# Side-chain replacements in a minibinder against a DUF2958 protein

The binding site on this bacterial DUF2958 domain-containing protein consists mostly of loops, in which nonpolar side chains lie among charged ones. A binder has to cover the nonpolar groups without burying unpaired charges or depriving the loop backbone of hydrogen bonds. The design examined here is a helical minibinder of 80 residues.

Target sequence: MDEIAQTPMPLLTSNQREQLLANGRQPGRDHVPVVKFFNPVGIGTWLATELDADNDTCFGLADLGFPEIGSFSLEELASLSLPFGMHIERDILFTAVYPLSAYAEAAHEAGSITTAIRILSNAARLGARRGPDAFPPLAETRNPIGTHRANAPPSSASSA

Starting binder sequence: MKTPEELEEEQEEQRGEYRALAAALKRPENKEELARIVPGVDVDDFIRAAEQAAQPGASEAQFARMGSYMDELLRGVFAQ

Predicted starting complex, target first:
């Protein structure tokens, strides 16, 4: 893997950008997360499912102290200066197999996206005996929630 | 299910993150920043824990100790 001193730039590969844009043209669907970003020295985890035509506004699940579905800006993430010269990073090993609504539900119950990912990775392992194609997405059998867009930008947790 | 190769890649990525953090913290301004974020932390011990966790073959205890320091750091950043 390329190790340019501080950060892997840009935050998206070409393939991830194209998939996010394609998903953004179908905002009524409960898409599977394409990419995860995280703060290596603080709070902050983001799962992105869609990217708007502006090539900046993502839609997904953000956790800045509590999980919340909504929109966030790639340029804002890329521009954050963190302690020790660190930056928001893309999790290059992240894979998702459930729709966003499943991650949101699990994150709401667990209080964090990180724990939700762990829970759903275990569920996928147990379900692998039947294959993902043979098992309907949790969100489509229960509660489709990927159709609403929040208008609040991502921010540091400043209230308590 | 992760293959042995995928598990090794995850471990090497984590070790890379700890190496980068330890290297950054050796700079005096970053030591001072850590001390502000986590008042009372033993900065030299924090750096040593990161360096030890970054080594191939680091023990579970070494990972756990570094994890505890990362928890303190996360709490300190959140309290800002």
């Amino acid at each position: 893997m390329d190790e340019i001193a501080q950060t892997p730039m840009p935050l998206l590969t070409s393939n991830q950008r194209e998939q996010l844009l394609a998903n953004g043209r179908q905002p009524g669907r409960d898409h599977v997360p394409v990419v995860k970003f995280f703060n290596p020295v603080g709070i902050g985890t983001w799962l992105a499912t869609e990217l708007d035509a502006d090539n900046d506004t993502c839609f997904g699940l953000a956790d800045l102290g509590f999980p919340e579905i909504g929109s966030f800006s790639l340029e804002e993430l890329a521009s954050l200066s963190l302690p020790f010269g660190m930056h928001i990073e893309r999790d290059i090993l992240f894979t998702a197999v459930y729709p966003l609504s499943a991650y949101a539900e699990a994150a709401h119950e667990a209080g964090s996206i990180t724990t939700a990912i762990r829970i759903l990775s275990n569920a996928a392992r147990l379900g692998a005996r039947r294959g993902p194609d043979a098992f309907p997405p949790l969100a489509e059998t229960r509660n489709p929630i990927g159709t609403h867009r929040a208008n609040a930008p991502p921010s540091s947790a400043s209230s308590a | 299910m992760k293959t042995p190769e995928e598990l090794e890649e995850e471990q090497e990525e984590q070790r890379g993150e700890y190496r980068a953090l330890a290297a950054a913290l050796k700079r005096p301004e970053n030591k001072e920043e850590l001390a502000r974020i986590v008042p009372g932390v033993d900065v030299d011990d924090f750096i040593r824990a990161a360096e030890q966790a970054a080594q191939p073959g680091a023990s579970e205890a070494q990972f756990a100790r570094m994890g505890s320091y990362m928890d303190e750091l996360l709490r300190g950043v959140f309290a800002q």

All structures are models, and every effect on binding is a computed estimate that has not been tested by experiment.

In the starting model, binder helices 1, 2 and 4 surround target Phe84, and helix 4 also meets the target loop from Val41 to Ile43. Binder Glu13 and Glu17 lie near the like charges of target Asp91 and Glu89, respectively. Each trial alters the working design, meaning the best variant so far, and is compared with it.

## Helices 2 and 4 at the Gly42 and Phe84 loops of the target

Trial 1 makes the replacement L74K in helix 4, and the variant is predicted to bind more tightly. Both leucine and lysine rest against target Gly42, so the contacts do not explain the gain. Lysine may suit a partly exposed position, since its hydrocarbon stem can touch the loop while its charged tip stays in water. L74K is carried forward.

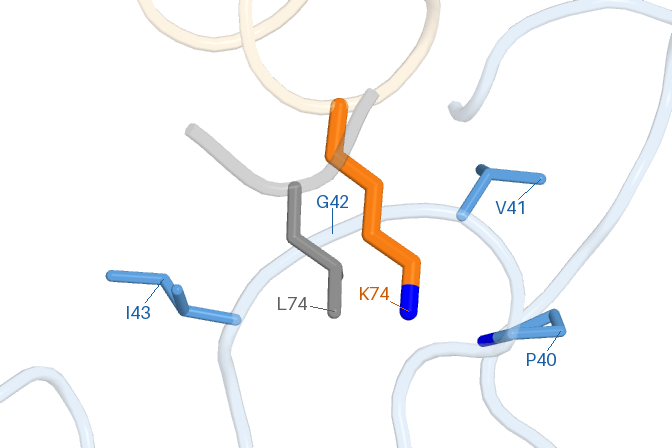
L74K beside target Pro40, Val41, Gly42 and Ile43, with the old side chain in gray, the new one in orange and target residues in blue. In every panel, a dashed line is a polar contact in that particular model; the text counts only contacts that most of the models share.

Trial 2 combines N30Y in helix 2 with K74Q, and predicted binding is essentially unchanged. Binder Tyr30 lies against target Phe84, as the asparagine does. Binder Gln74 keeps the contact with target Gly42 and extends to Ile43, while the backbone of binder Met1 gains a hydrogen bond to target Arg125. The added contacts bring no net advantage, and neither replacement is kept.

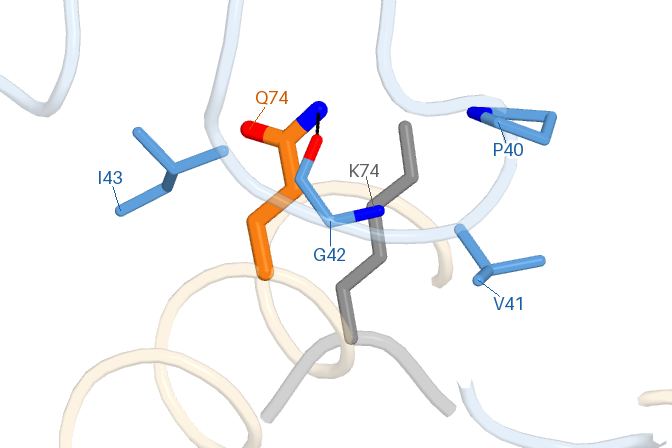
K74Q beside the target loop from Pro40 to Ile43.

## Helix 1 along the target's nonpolar side chains

Trial 3 introduces E9R and E13F in helix 1, and the modelled interface improves greatly. Binder residue 9 only grazes target Leu93 in either form. Binder Glu13 contacts that leucine alone, whereas Phe13 lies against target Phe38, Ile92 and Leu93. An aromatic ring plausibly suits this nonpolar cluster better than a carboxylate, particularly with target Asp91 nearby. The contacts point to Phe13, but the trial does not separate its effect from the charge reversal at position 9. Both replacements enter the working design.

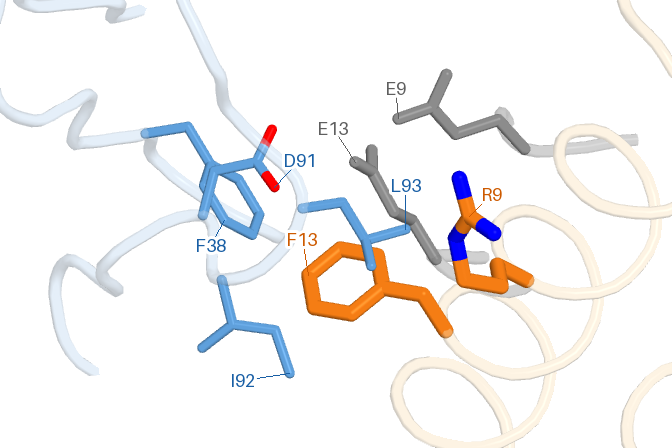
E13F and E9R with target Phe38, Asp91, Ile92 and Leu93.

In trial 4, E6R and L21F together give a much poorer predicted binder. Binder Glu6 forms a salt bridge with target Arg125, whereas Arg6 finds no lasting partner. Binder Phe21 retains the leucine's contacts with target Phe84 and Met86 and adds Val41. The lost charge pair is a likely cost, although the larger ring could also fit poorly. Both replacements are dropped.

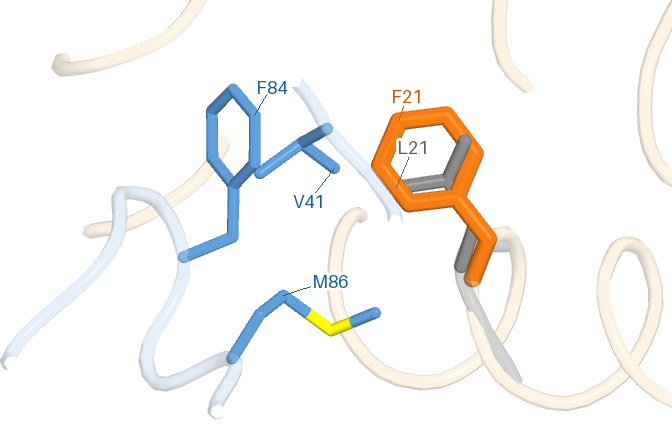
L21F with target Val41, Phe84 and Met86.

## Binder positions facing target Pro83 to Glu89

Trial 5 tests I37Y in helix 2, with no appreciable change in predicted binding. Binder Ile37 touches target Pro83 and Phe84. Tyrosine keeps the former, gives up the latter and forms a hydrogen bond to the backbone of target Ala157, while binder Val77 comes into contact with target Pro83. These gains and losses may offset one another, and the isoleucine stays.

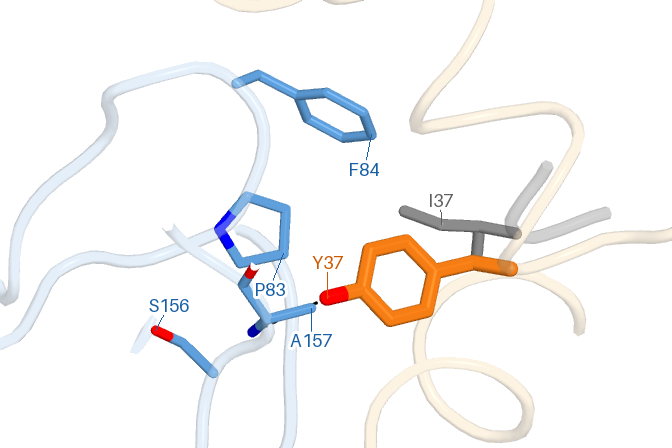
I37Y with target Pro83, Phe84, Ser156 and Ala157.

E17Q, the helix 1 replacement of trial 6, is strongly disfavored by the calculation. Binder Glu17 lies against target Phe38 and close to target Glu89. Glutamine preserves the ring contact and removes the apparent repulsion, so the contacts leave the loss unexplained. Neighboring like charges in a model are therefore not always a defect, and the working design retains Glu17.

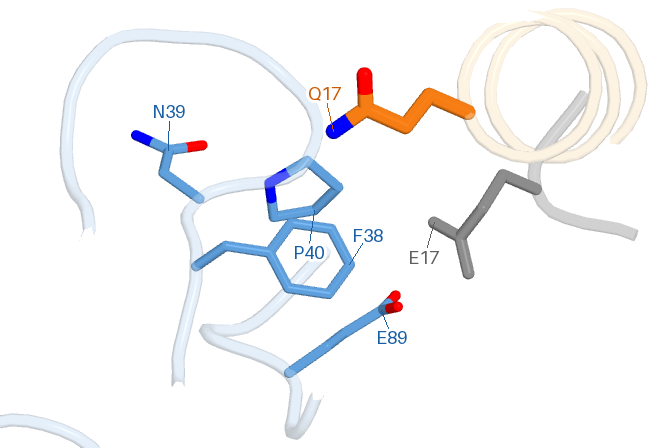
E17Q with target Phe38, Asn39, Pro40 and Glu89.

Trial 7 places A24R farther along helix 1, and the variant is predicted to bind far more weakly. Binder Ala24 makes only glancing contact with target Phe84 and Met86. Arginine forms a salt bridge with target Asp2, hydrogen bonds to the backbone of target Phe84 and Gly85, and rests on that glycine. However, the binder now sits differently on the target, which suggests that the new interactions come at the expense of the earlier fit. Alanine is retained.

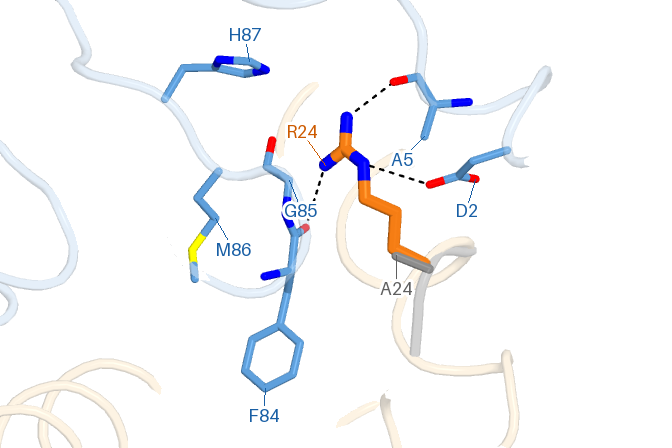
A24R with target Asp2, Ala5 and Phe84 to His87, with the old binder superimposed on the new pose.

## The binder's N-terminus and helices 1 and 2

With K2H in the N-terminal loop, trial 8 yields a much poorer predicted binder. Binder Lys2 brushes target Arg125, whereas His2 lightly touches target Ile92 in an altered binding pose. Such marginal contacts do not account for so large a loss, which may instead reflect the overall repositioning. The replacement is not kept.

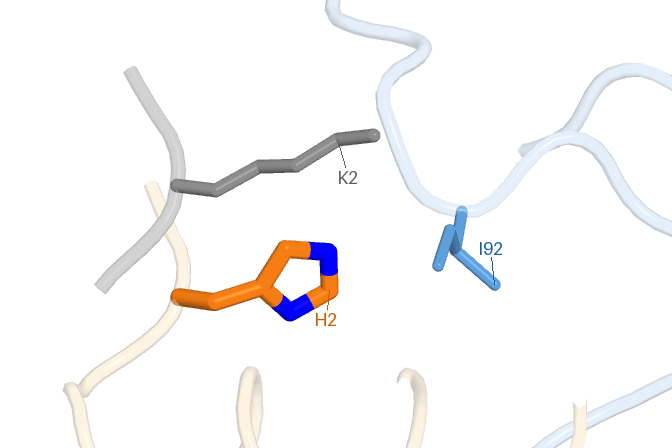
K2H with target Ile92, with the old binder superimposed on the new pose.

Trial 9 makes the replacement I37L, and the modelled interface is about as favorable as before. Leucine, like isoleucine, contacts target Pro83 and Phe84. Together with the tyrosine result, this suggests that the position accepts largely nonpolar side chains of several shapes. Ile37 remains in the working design.

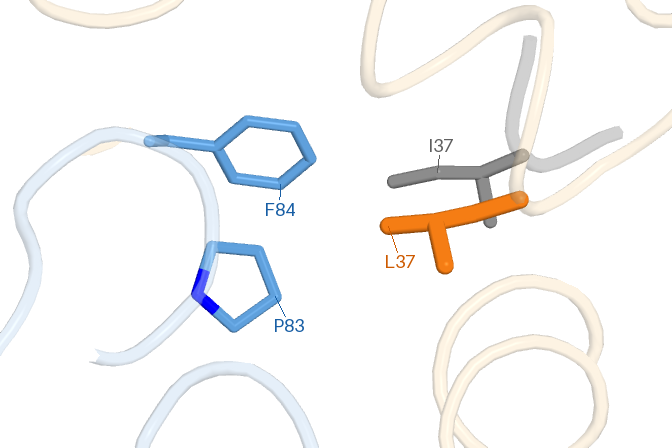
I37L with target Pro83 and Phe84.

Trial 10 pairs M1W with E17D, and the modelled interface deteriorates sharply. Binder Met1 skims target Asn122 and Arg125, while Trp1 skims only the asparagine. Binder Asp17 remains near target Glu89 but, being shorter than glutamate, no longer reaches target Phe38. Elsewhere, binder Phe13 gains contact with target Asp91, and binder Leu21 loses target Met86. Disturbed packing along helix 1 may be responsible, though neither replacement can be singled out. Both are discarded.

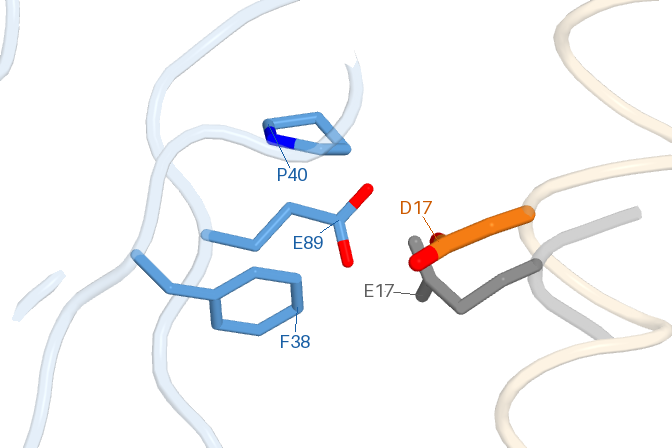
E17D with target Phe38, Pro40 and Glu89.

## Helix 4 near target Ile43

Trial 11 applies F63N and F78A to helix 4 and produces a better predicted binder. Binder residue 63 has no persistent contact with the target before or after. Binder Phe78 lies against target Ile43, which Ala78 scarcely reaches, and at the other end of the chain binder Lys2 settles against target Arg125. The local contacts offer no clear reason for the gain, although removing the bulky rings might let the helices seat differently. Both replacements are carried forward, with their separate contributions unknown.

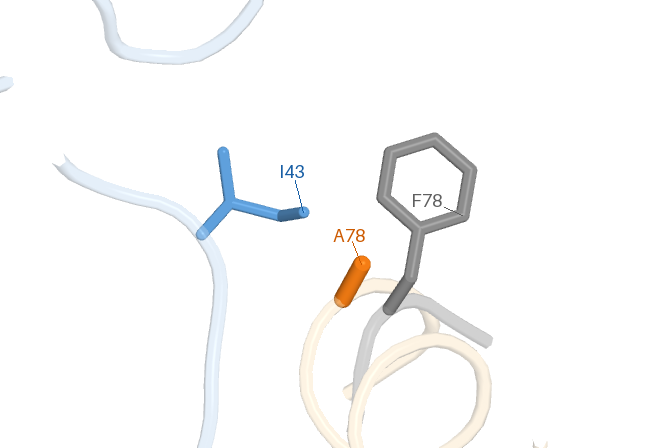
F78A with target Ile43.

## The binder face from target Phe84 to Leu93

In trial 12, E17K and the helix 3 replacement A49V are together strongly disfavored by the calculation. Binder Lys17 removes the like-charge pairing with target Glu89 and touches target Phe38, a contact that Glu17 lacks in the current working design. Binder residue 49 has no stable target contact in either form. The contacts again fail to explain the loss, which agrees with the other trials at position 17, although A49V may contribute. Neither is adopted.

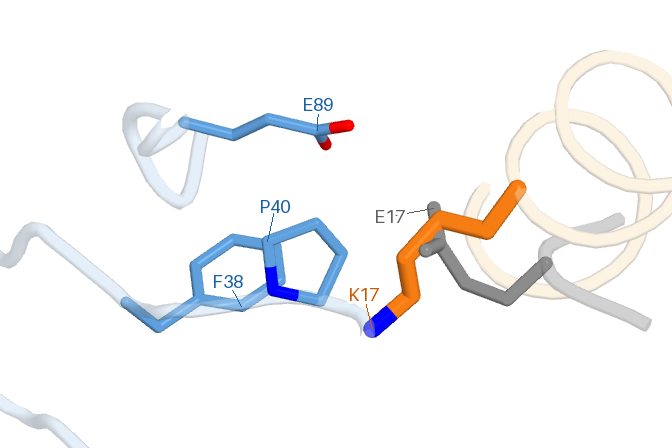
E17K with target Phe38, Pro40 and Glu89.

Trial 13 brings E10L and A20V into helix 1, and the variant is predicted to bind much more weakly. Binder Glu10 rests on target Leu93 and binder Ala20 grazes target Met86, but neither new side chain holds a contact. Binder Lys2 also parts from target Arg125, and binder Leu21 from target Met86. Added hydrophobicity thus comes with less packing, possibly because the helix shifts. The working design is unchanged.

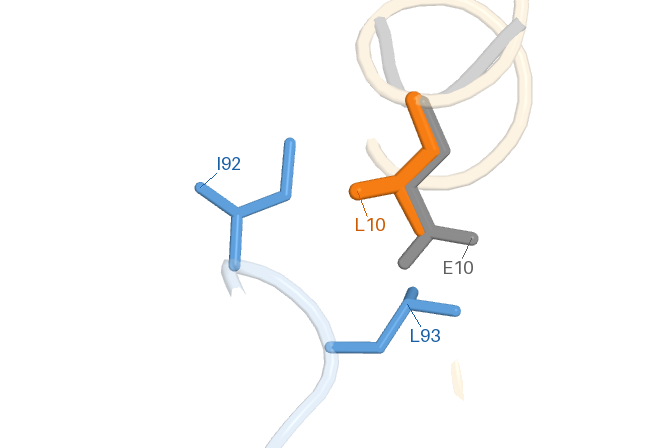
E10L with target Ile92 and Leu93, with the old binder superimposed on the new pose.

K2A and E33H, combined in trial 14, give a far poorer predicted binder. In the working design, Lys2 contacts target Arg125, while Glu33 in helix 2 lies against target Pro83 and Phe84 and hydrogen bonds to the latter's backbone. The variant cannot be placed reliably on the target, so its contacts are unknown. Losing either set of interactions could matter, and both original residues stay.

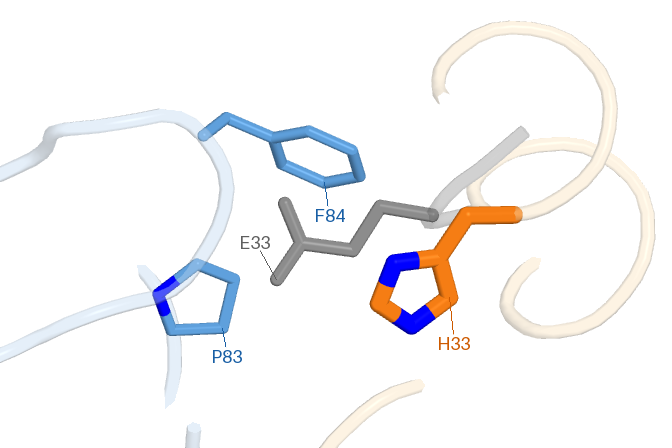
E33H with target Pro83 and Phe84.

Trial 15 tests F13Y with A24T, and the modelled interface deteriorates. Binder Tyr13 still touches target Ile92 and Leu93 and adds a hydrogen bond to the backbone of target Arg90, but it loses target Phe38. Binder Thr24 exchanges the light contacts of alanine for a hydrogen bond to the backbone of target Phe84. The new bonds may not repay the lost packing and the cost of removing hydroxyl groups from water. Neither replacement is retained.

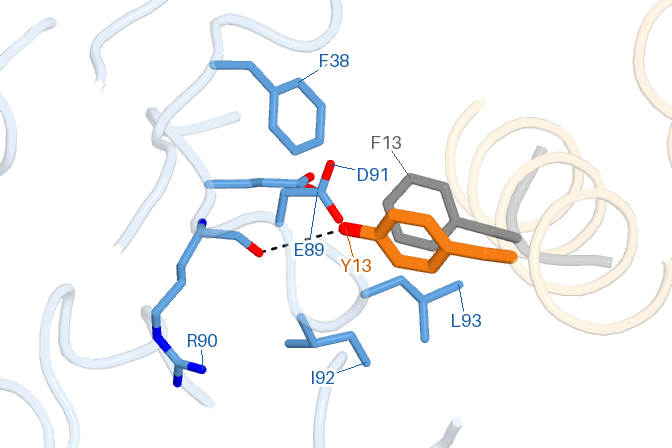
F13Y with target Phe38 and the loop from Glu89 to Leu93.

For R9K with A20M, in trial 16, the calculation shows no clear preference. Binder Lys9 contacts target Leu93 more fully than arginine does, and binder Met20 trades a faint contact with target Met86 for an equally faint one with Glu89. Both positions appear peripheral and tolerate this pairing. The working design keeps Arg9 and Ala20.

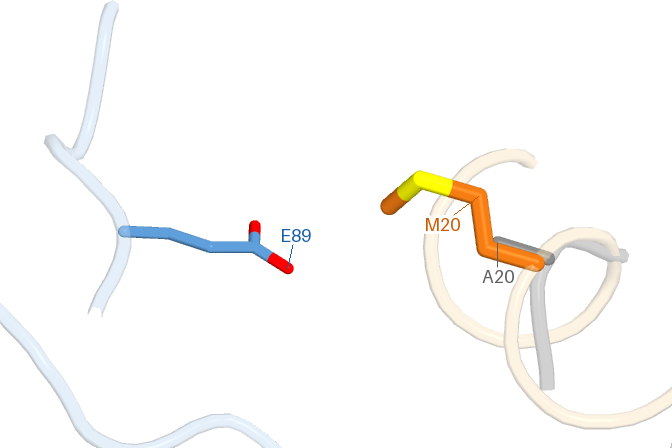
A20M with target Glu89.

Trial 17 combines F13I with L73A in helix 4, and the variant is predicted to bind far more weakly. Before the change, binder Phe13 covers target Phe38, Ile92 and Leu93, and binder Leu73 spans target Val41 and Phe84. No dependable binding arrangement emerges afterward. Smaller side chains may leave both nonpolar patches poorly covered, but their effects cannot be separated. The variant is set aside.

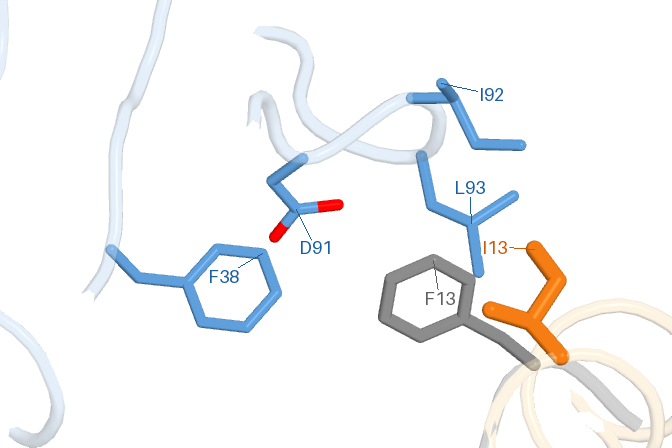
F13I with target Phe38, Asp91, Ile92 and Leu93, with the variant superimposed on the earlier design's pose.

## The interface as a whole

The best design overall is the trial 11 variant, which carries E9R, E13F, F63N, L74K and F78A. It is predicted to bind far more tightly than the starting design, and its interface is modelled with confidence.

Final binder sequence: MKTPEELEREQEFQRGEYRALAAALKRPENKEELARIVPGVDVDDFIRAAEQAAQPGASEAQNARMGSYMDELKRGVAAQ

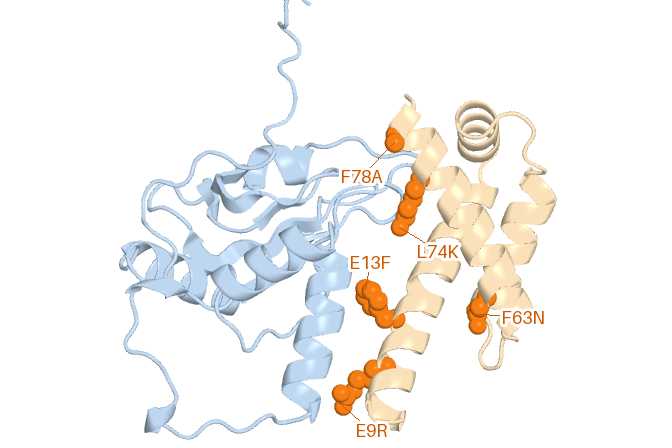
The whole final complex, with the target in pale blue, the binder in pale orange and side chains that differ from the start as orange spheres.

The predictions favor a binder that covers both of the target's nonpolar patches. Against target Phe38, Ile92 and Leu93, the best variants place phenylalanine at position 13, although each alternative is tested alongside another replacement. Around target Phe84, they use the aliphatic binder residues Leu21, Leu25, Leu34, Ile37 and Leu73, together with Asn30 and the backbone-bonding Glu33. Position 37 also accepts leucine or tyrosine, while the roles of positions 25 and 34 rest on contacts alone.

Around these patches, the predictions favor charged binder residues: Lys2 and Glu6 at target Arg125, Glu10 at target Leu93, and Lys74 over leucine at target Gly42. Binder Glu17 is favored despite its acidic neighbor. Positions 63 and 78 need no aromatic rings, and position 24 fares best as alanine among the residues tried.

The calculations argue against neutralizing binder Glu17, placing arginine at position 24, or shrinking positions 13 and 73 together. They also give little support to adding hydrogen bonds for their own sake, since no variant that gains one is a better predicted binder.